# Mutating a nanobody against a Phenylobacterium response regulator

The target is a two-component system response regulator from Phenylobacterium, possibly a single domain of it.

Target sequence: MVPLSRELVVLVIDDNVGMRSIMTAVLRALGFSEIRLADDAIEAQKIIPHVKPDLIITDLKMPILDGVTFVRNLRADESNPFSEVPIIVATGHTEEKHVKACIAAGVDQFLAKPITGRALAERITRALSPDRQFVRVGDYNGPHRPMGRNYPSADVE

Starting nanobody, numbered sequentially along the chain: QVQLQESGGGLVQAGGSLRLSCAASGSIDLIILMGWYRQAPGKEREFVAGILLGVITKYADSVKGRFTISRDNAKNTVYLQMNSLKPEDTAVYYCAVNVFNGEVVSRDDEGSYNYWGQGTQVTVSS

Folding the sequences together gives this model.
Amino acid sequence: MVPLSRELVVLVIDDNVGMRSIMTAVLRALGFSEIRLADDAIEAQKIIPHVKPDLIITDLKMPILDGVTFVRNLRADESNPFSEVPIIVATGHTEEKHVKACIAAGVDQFLAKPITGRALAERITRALSPDRQFVRVGDYNGPHRPMGRNYPSADVE
Amino acid sequence: QVQLQESGGGLVQAGGSLRLSCAASGSIDLIILMGWYRQAPGKEREFVAGILLGVITKYADSVKGRFTISRDNAKNTVYLQMNSLKPEDTAVYYCAVNVFNGEVVSRDDEGSYNYWGQGTQVTVSS
């Protein structure tokens, strides 16, 4: 993704009102002014065409539809103009199985809770990198990941 | 305490190019935003360009297409490549940064930049 000169729209998906507040405050301190919120993945699916996000930050564990399934469904919907939007998963569930599932679903970056300004800034910078390339290969739909270097780093921070 | 050192200013003929650099040093935790402002004699200081997180840019309308801002995150250094220079680009150019402090940040809001350089003169002759 190339540098953008307009205000970016960030969609935050988390069923915890306190976490949505914290994420909003940190995003504003990182210079993001257009922040949209969704309480769950179902609401997120409905509002995405309307809010037109440039970046999605979603929780992993949510009621009804979890973050992995949400991402996989979005990535698989080739008719959706937002199917390739950079996605960060922010979660307290940092076990290797969750990270691998996120990677397989096409998540760009994985961010461990509790959220810090530094960790969020680093993940956003990588997710919005001009070097990011989206690919559809076999069952995989997501950012291109050369071996050993495109893993979401910083499982803690 | 953060210190900013501008370089690369000077005298250039109209149509020419200059590249400004600004290195940040000192007790730096996280630089969110780096930017350039300029002030011509008798005028208010004005926004030129800003870059958020090294990836998200904004330019004043008067410089779009001619100036390019970029950042080397490893060196905490911001650059301004100025092409197709015009006499009206003559000004003192100031480097400015936001070091993360939890307050709201905007790329073209002068109040968002909490540290400023001393400036470097750019003079464009016809």
């Amino acid at each position: 993704m190339v540098p953008l000169s307009r205000e970016l729209v960030v969609l935050v998906i988390d069923d915890n009102v306190g976490m949505r507040s914290i994420m909003t405050a940190v995003l504003r301190a990182l210079g993001f002014s257009e922040i949209r919120l969704a309480d769950d993945a179902i609401e997120a699916q409905k509002i995405i065409p309307h809010v037109k996000p440039d970046l999605i930050i979603t929780d992993l564990k949510m009621p009804i539809l979890d973050g992995v399934t949400f991402v996989r469904n979005l990535r698989a919907d080739e008719s959706n103009p937002f199917s390739e939007v950079p996605i960060i998963v922010a979660t307290g569930h940092t076990e290797e199985k969750h990270v691998k599932a996120c990677i397989a679903a096409g998540v760009d970056q994985f961010l461990a809770k509790p959220i810090t300004g530094r960790a969020l800034a680093e993940r956003i910078t990588r997710a919005l990198s001009p070097d990011r390339q989206f690919v559809r290969v076999g069952d995989y739909n997501g950012p291109h990941r050369p071996m050993g270097r495109n893993y979401p780093s910083a499982d803690v921070e | 305490q953060v210190q900013l050192q501008e370089s690369g200013g000077g005298l250039v003929q109209a149509g020419g190019s200059l590249r400004l650099s600004c290195a940040a040093s000192g007790s730096i935790d996280l630089i969110i935003l780096m930017g350039w402002y300029r002030q011509a004699p008798g005028k208010e200081r004005e926004f030129v360009a800003g870059i958020l997180l090294g990836v998200i840019t904004k330019y004043a309308d008067s410089v779009k297409g001619r100036f390019t801002i970029s950042r080397d995150n490893a060196k905490n250094t911001v650059y301004l490549q100025m092409n197709s220079l015009k006499p009206e680009d003559t000004a003192v150019y100031y480097c400015a940064v936001n070091v993360f402090n939890g307050e709201v940040v905007s790329r073209d809001d002068e109040g968002s930049y909490n540290y400023w350089g001393q400036g470097t003169q750019v003079t464009v002759s016809s």

All structures and binding outcomes here are computational predictions, and none comes from an experiment.

## D29S + I56W

What happens when the starting nanobody, the first parent, takes D29S in CDR1 and I56W in CDR2?

Computed binding goes down sharply. In the parent, D29 forms a salt bridge and a backbone hydrogen bond with target R118, while I56 rests against target L8, F32 and L128. The variant has no reliable pose. Serine gives up the charge and tryptophan may crowd the hydrophobic patch, but their effects cannot be separated.

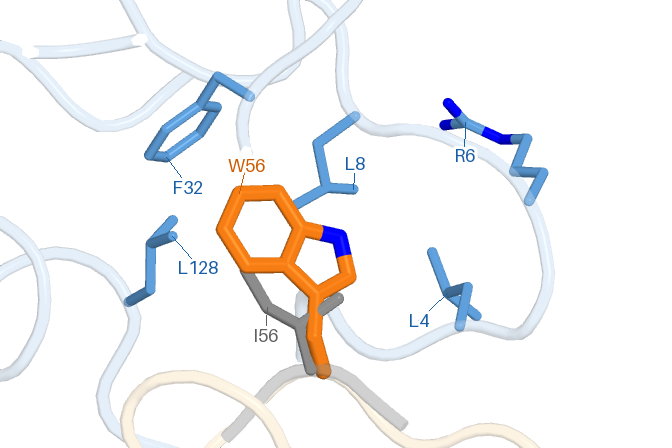
I56W beside target L8, F32 and L128, with the old side chain gray, the new one orange and target residues blue. In every panel, a dashed line is a polar contact in that particular model; the discussion ignores those that don't recur across predictions.

## L30I + V104P

How does the binder fare with L30I in CDR1 and V104P in CDR3?

Computed binding is about unchanged, and the parent stays. Binder L30 leans on target R118, whereas isoleucine only grazes R118 and A121. Proline sits more closely against target R28 than valine does, but neighboring V105 loses contact with target G31. These small shifts may cancel out.

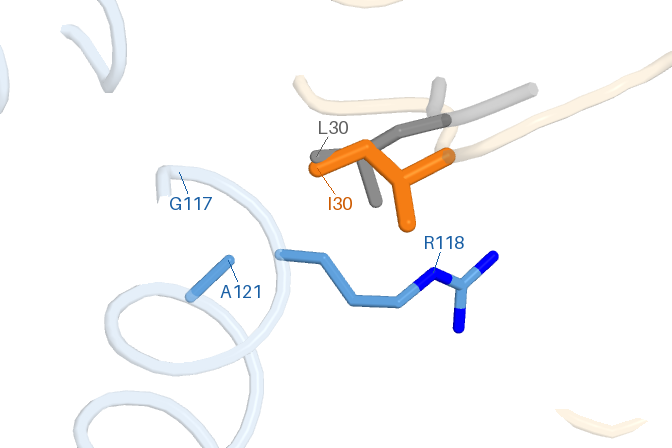
Binder L30I near target G117, R118 and A121.

## F100D + G102A

What follows from changing CDR3 with F100D + G102A?

The pair is predicted to impair binding severely. The parent's F100 covers target A29, L30 and G117, while G102 only brushes A29. No dependable complex emerges. Burying a carboxylate on this nonpolar surface is a plausible cost, though alanine could also restrict the loop.

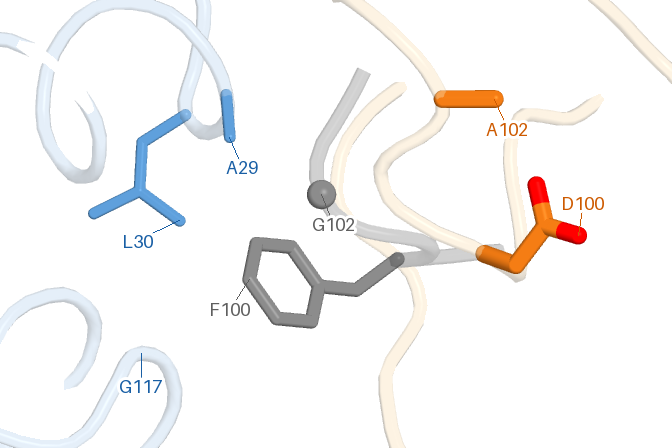
F100D + G102A laid onto the parent's pose, by target A29, L30 and G117.

## D29W + R107Q

What if D29W + R107Q replaces two charged binder residues with neutral ones?

Computed binding falls steeply, and the variant cannot be placed with confidence. In the parent's CDR3, R107 forms a salt bridge with target E7 and a hydrogen bond to the backbone of target R6. Neither that salt bridge nor the one from D29 to target R118 remains possible, although tryptophan's bulk could matter too.

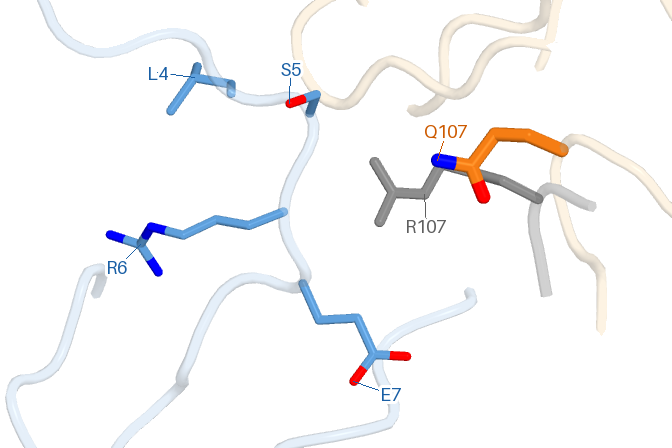
R107Q beside target R6 and E7.

## R107P + G111A

Where does computed binding go with R107P + G111A, both in CDR3?

It goes down, leaving the pose uncertain. Proline cannot reproduce arginine's bonds to target R6 and E7, and binder G111 has no consistent target contact to lose. That suggests position 107 is responsible, but both mutations also limit the shapes the loop can adopt.

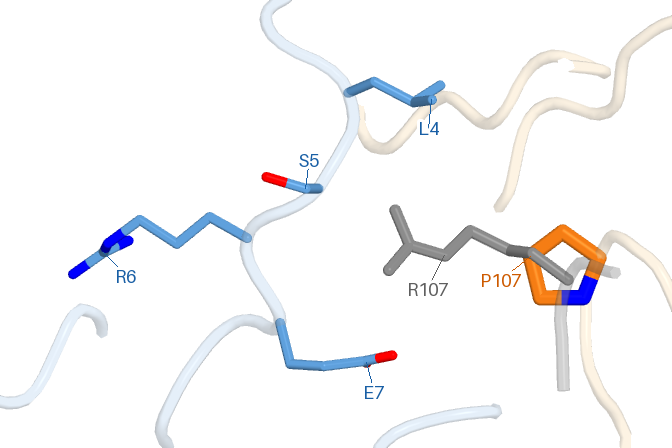
R107P alongside target L4 through E7.

## F100S + V104D

How does a more polar CDR3, carrying F100S + V104D, compare with the parent?

Computed binding drops a long way. Serine is too small to replace the ring lying on target A29, L30 and G117, and aspartate puts a charge where valine skims target R28 and A29. With no trustworthy pose to inspect, lost hydrophobic contact is only a likely explanation.

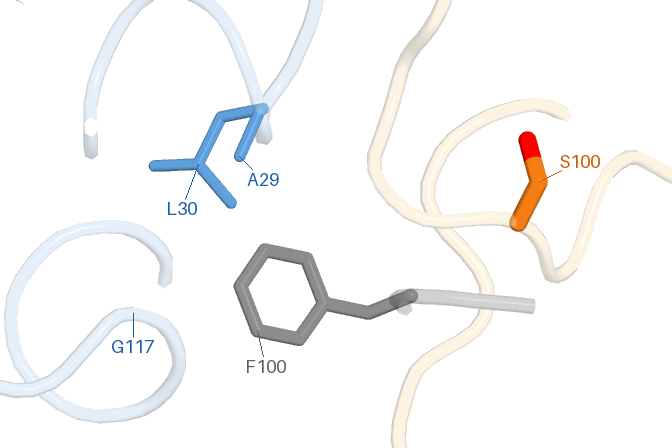
F100S facing target A29, L30 and G117.

## D29G + F100N

What is the effect of combining D29G in CDR1 with F100N in CDR3?

This variant is predicted to impair binding greatly, and its placement is unresolved. Glycine cannot form a salt bridge with target R118, and asparagine offers a polar amide to the nonpolar patch around target L30. The repeated losses suggest that binder F100 matters, although it never changes alone.

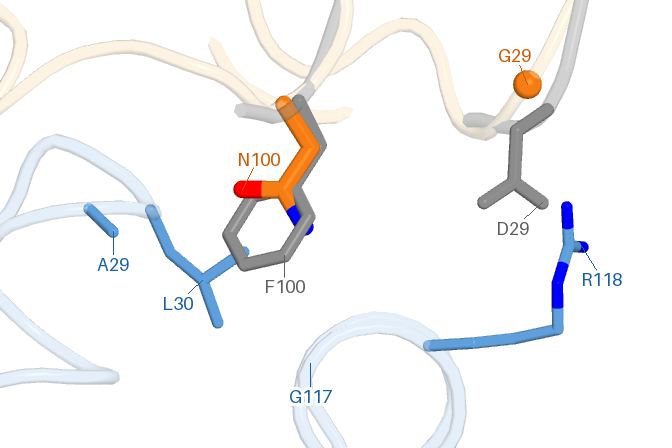
D29G + F100N laid onto the parent's pose, near target A29, L30, G117 and R118.

## L30D + L52R

What comes of turning two binder leucines into charged residues with L30D + L52R?

The result is a large fall in computed binding, with no convincing pose. In the parent, L30 touches target R118, and L52 in CDR2 lies against target L30 and G31. Aspartate might seem a good partner for R118, but any attraction may be outweighed by the cost of stripping water from the new charges.

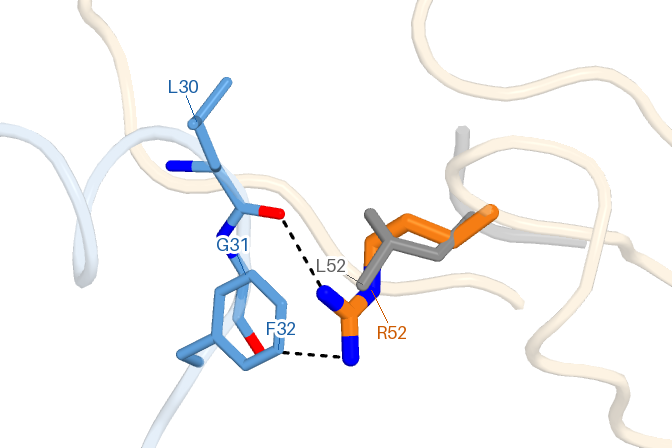
L52R next to target L30, G31 and F32.

## L52I + V105P

How do L52I in CDR2 and V105P in CDR3 affect the design?

They are predicted to impair binding heavily. The parent's V105 makes a backbone-to-backbone hydrogen bond with target R28 and contacts target A29 and G31. Proline lacks an amide hydrogen and could disrupt that pairing, while isoleucine's branching may fit less well against target L30 and G31. The modelled complex is too uncertain to tell.

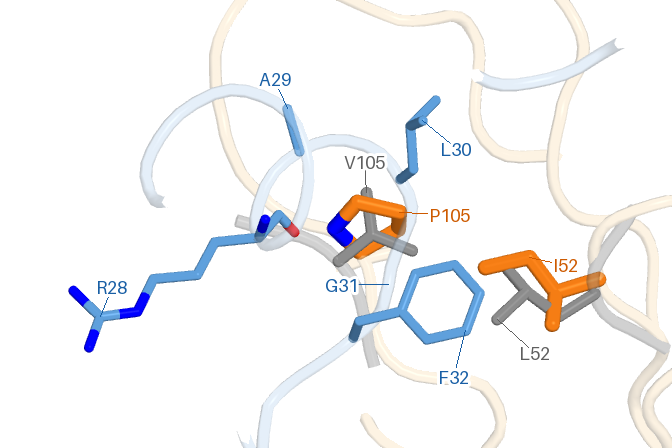
L52I + V105P laid onto the parent's pose, along target R28 through F32.

## I56V + E103I

What does I56V in CDR2 do together with E103I in CDR3?

Computed binding goes down, and no clear pose is found. Valine is a carbon shorter than isoleucine and may cover target L8, F32 and L128 less fully. Binder E103 only lightly touches target R28 and A29, so its contacts say little about its share of the loss.

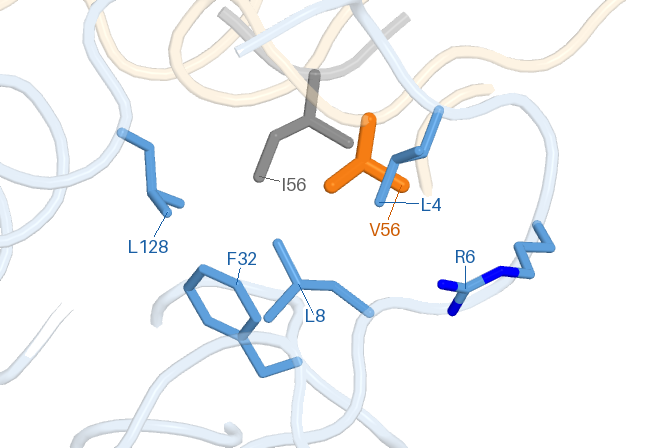
I56V among target L4, L8, F32 and L128.

## I32V + D108S

How does the binder respond to I32V in CDR1 and D108S in CDR3?

Computed binding goes up greatly, and this variant becomes the parent. Valine keeps isoleucine's contact with target L30, and binder position 108 has no steady partner before or after. Elsewhere, binder L52 now reaches target F32, and binder V104 settles against target R28. The loops may seat better, but the mutated residues' own contacts do not explain the gain.

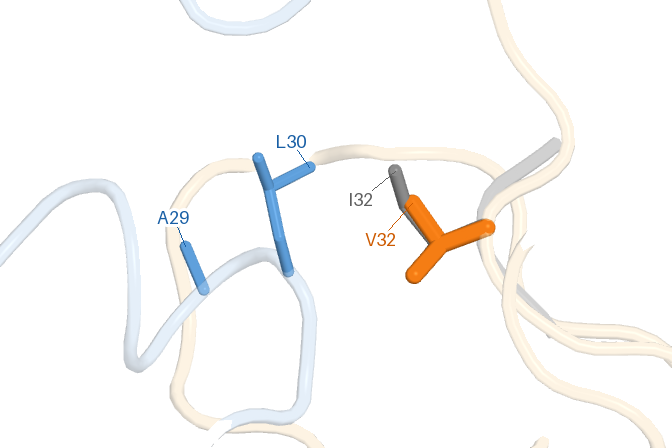
I32V beside target A29 and L30.

## D29S + L30W

What happens when this parent takes the adjacent CDR1 mutations D29S + L30W?

Computed binding goes down sharply. Serine keeps the backbone hydrogen bond to target R118 but loses the salt bridge. Where the parent's L30 now rests on target A121, tryptophan spreads across target L30, G117, R118 and A121. However, binder V32, L52 and L53 lose their respective contacts with target L30, F32 and I124. The large ring may gain its contacts by displacing other parts of the interface.

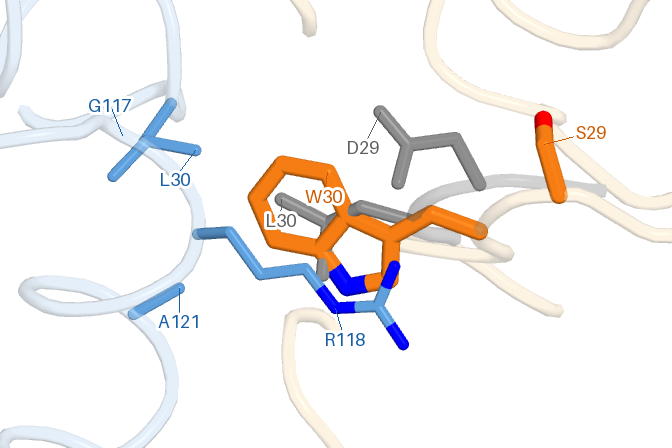
Binder D29S + L30W with target L30, G117, R118 and A121.

## D29V + V55I

What results from pairing D29V in CDR1 with V55I in CDR2?

The pair is predicted to improve binding and is carried forward. Binder V55 only grazes target T125, L128 and P130, whereas the longer isoleucine nestles against L128. Binder V29 keeps the backbone hydrogen bond to target R118 without the salt bridge, and L53 loses contact with target I124. The salt bridge is thus dispensable here, perhaps because the added hydrophobic contact compensates.

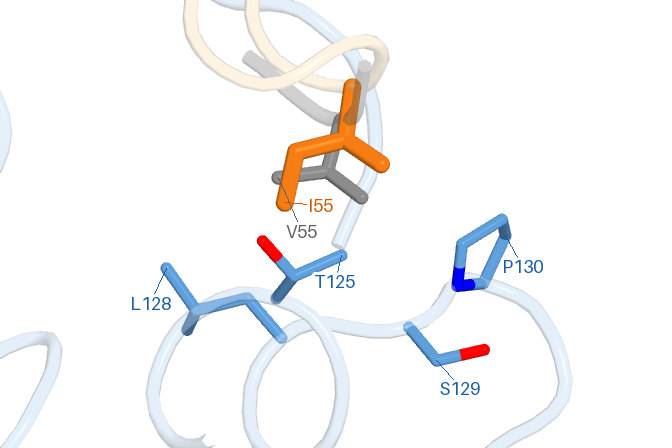
V55I near target T125, L128 and P130.

## T57I + F100D

How does T57I in CDR2, with F100D in CDR3, compare with the updated parent?

Computed binding drops far below the parent's, and the pose is unreliable. The parent's T57 contacts target P3, and F100 still covers target A29, L30 and G117. A charge on that nonpolar patch is again the likely problem, though T57I may contribute.

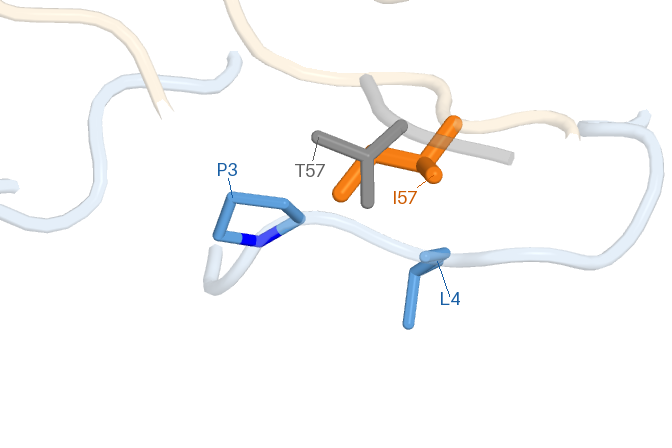
T57I beside target P3 and L4.

## V29D + L52W

What if V29D + L52W restores the CDR1 aspartate and enlarges a CDR2 side chain?

Computed binding goes up, making this variant the parent. D29 regains its salt bridge with target R118. Binder L52 contacts target L30, G31 and F32, while tryptophan lies against L8, G31 and F32 and hydrogen-bonds to the backbone of target L30. Nearby, binder I56 trades target F32 for L4. An indole offers both a broad nonpolar face and a hydrogen bond donor, which may suit this site, but the restored charge could share the credit.

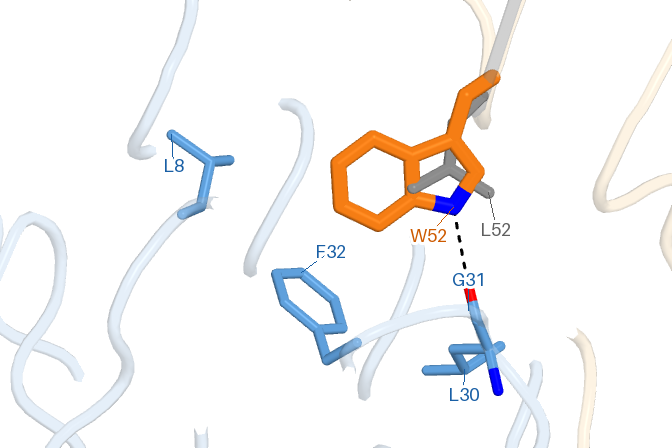
L52W with target L8, L30, G31 and F32.

## F100H + V105W

What do the aromatic replacements F100H + V105W do in CDR3?

They are predicted to impair binding severely, so the parent stays. Histidine is more polar than the phenylalanine covering target A29, L30 and G117. Tryptophan may be too bulky where V105 pairs with the backbone of target R28. Without a credible pose, either explanation remains possible.

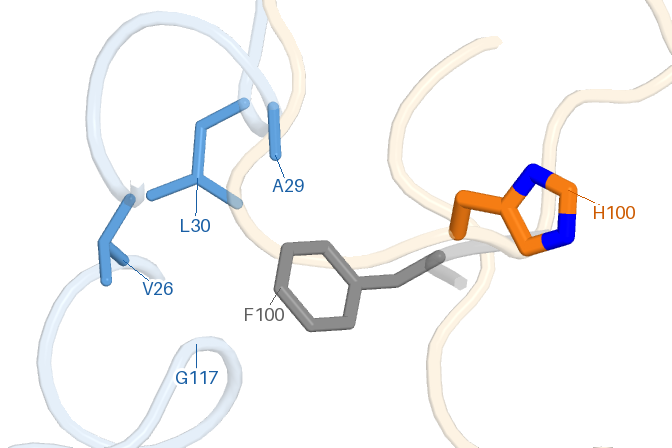
F100H laid onto the parent's pose, by target V26, A29, L30 and G117.

## The resulting design

The best design overall carries I32V + L52W + V55I + D108S. Its computed binding is far above that of the start, and its interface is predicted with confidence.

Final sequence: QVQLQESGGGLVQAGGSLRLSCAASGSIDLIVLMGWYRQAPGKEREFVAGIWLGIITKYADSVKGRFTISRDNAKNTVYLQMNSLKPEDTAVYYCAVNVFNGEVVSRSDEGSYNYWGQGTQVTVSS

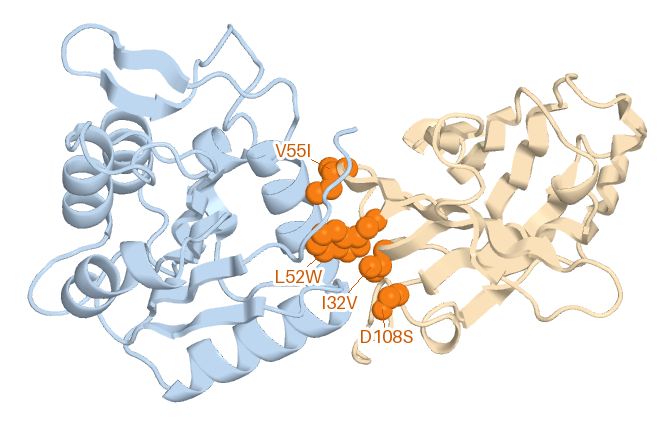
The final complex, with the target pale blue, the binder pale orange and side chains that differ from the start as orange spheres.

## What this target wants from a binder

The predictions favor hydrophobic coverage of target A29 through F32, supplied by binder V32, W52, L53, F100 and V105. Medium-sized aliphatic side chains extend that surface, with I55 on target T125 and L128, and I56 on target L4 and L8. The largest gain comes with valine at binder position 32 and serine at 108 together.

The favored polar contacts are hydrogen bonds from W52 and V105 to the target backbone, and salt bridges from R107 to target E7 and from D29 to target R118, though the latter can be spared.

The predictions argue against polar or charged replacements for binder F100, proline or tryptophan at 105, aspartate or tryptophan at 30, arginine or isoleucine at 52, resizing I56 and replacing R107. Each warning rests on paired mutations. Added bulk appears useful at binder positions 52 and 55, where it reaches more of the target's nonpolar surface while most neighboring contacts survive.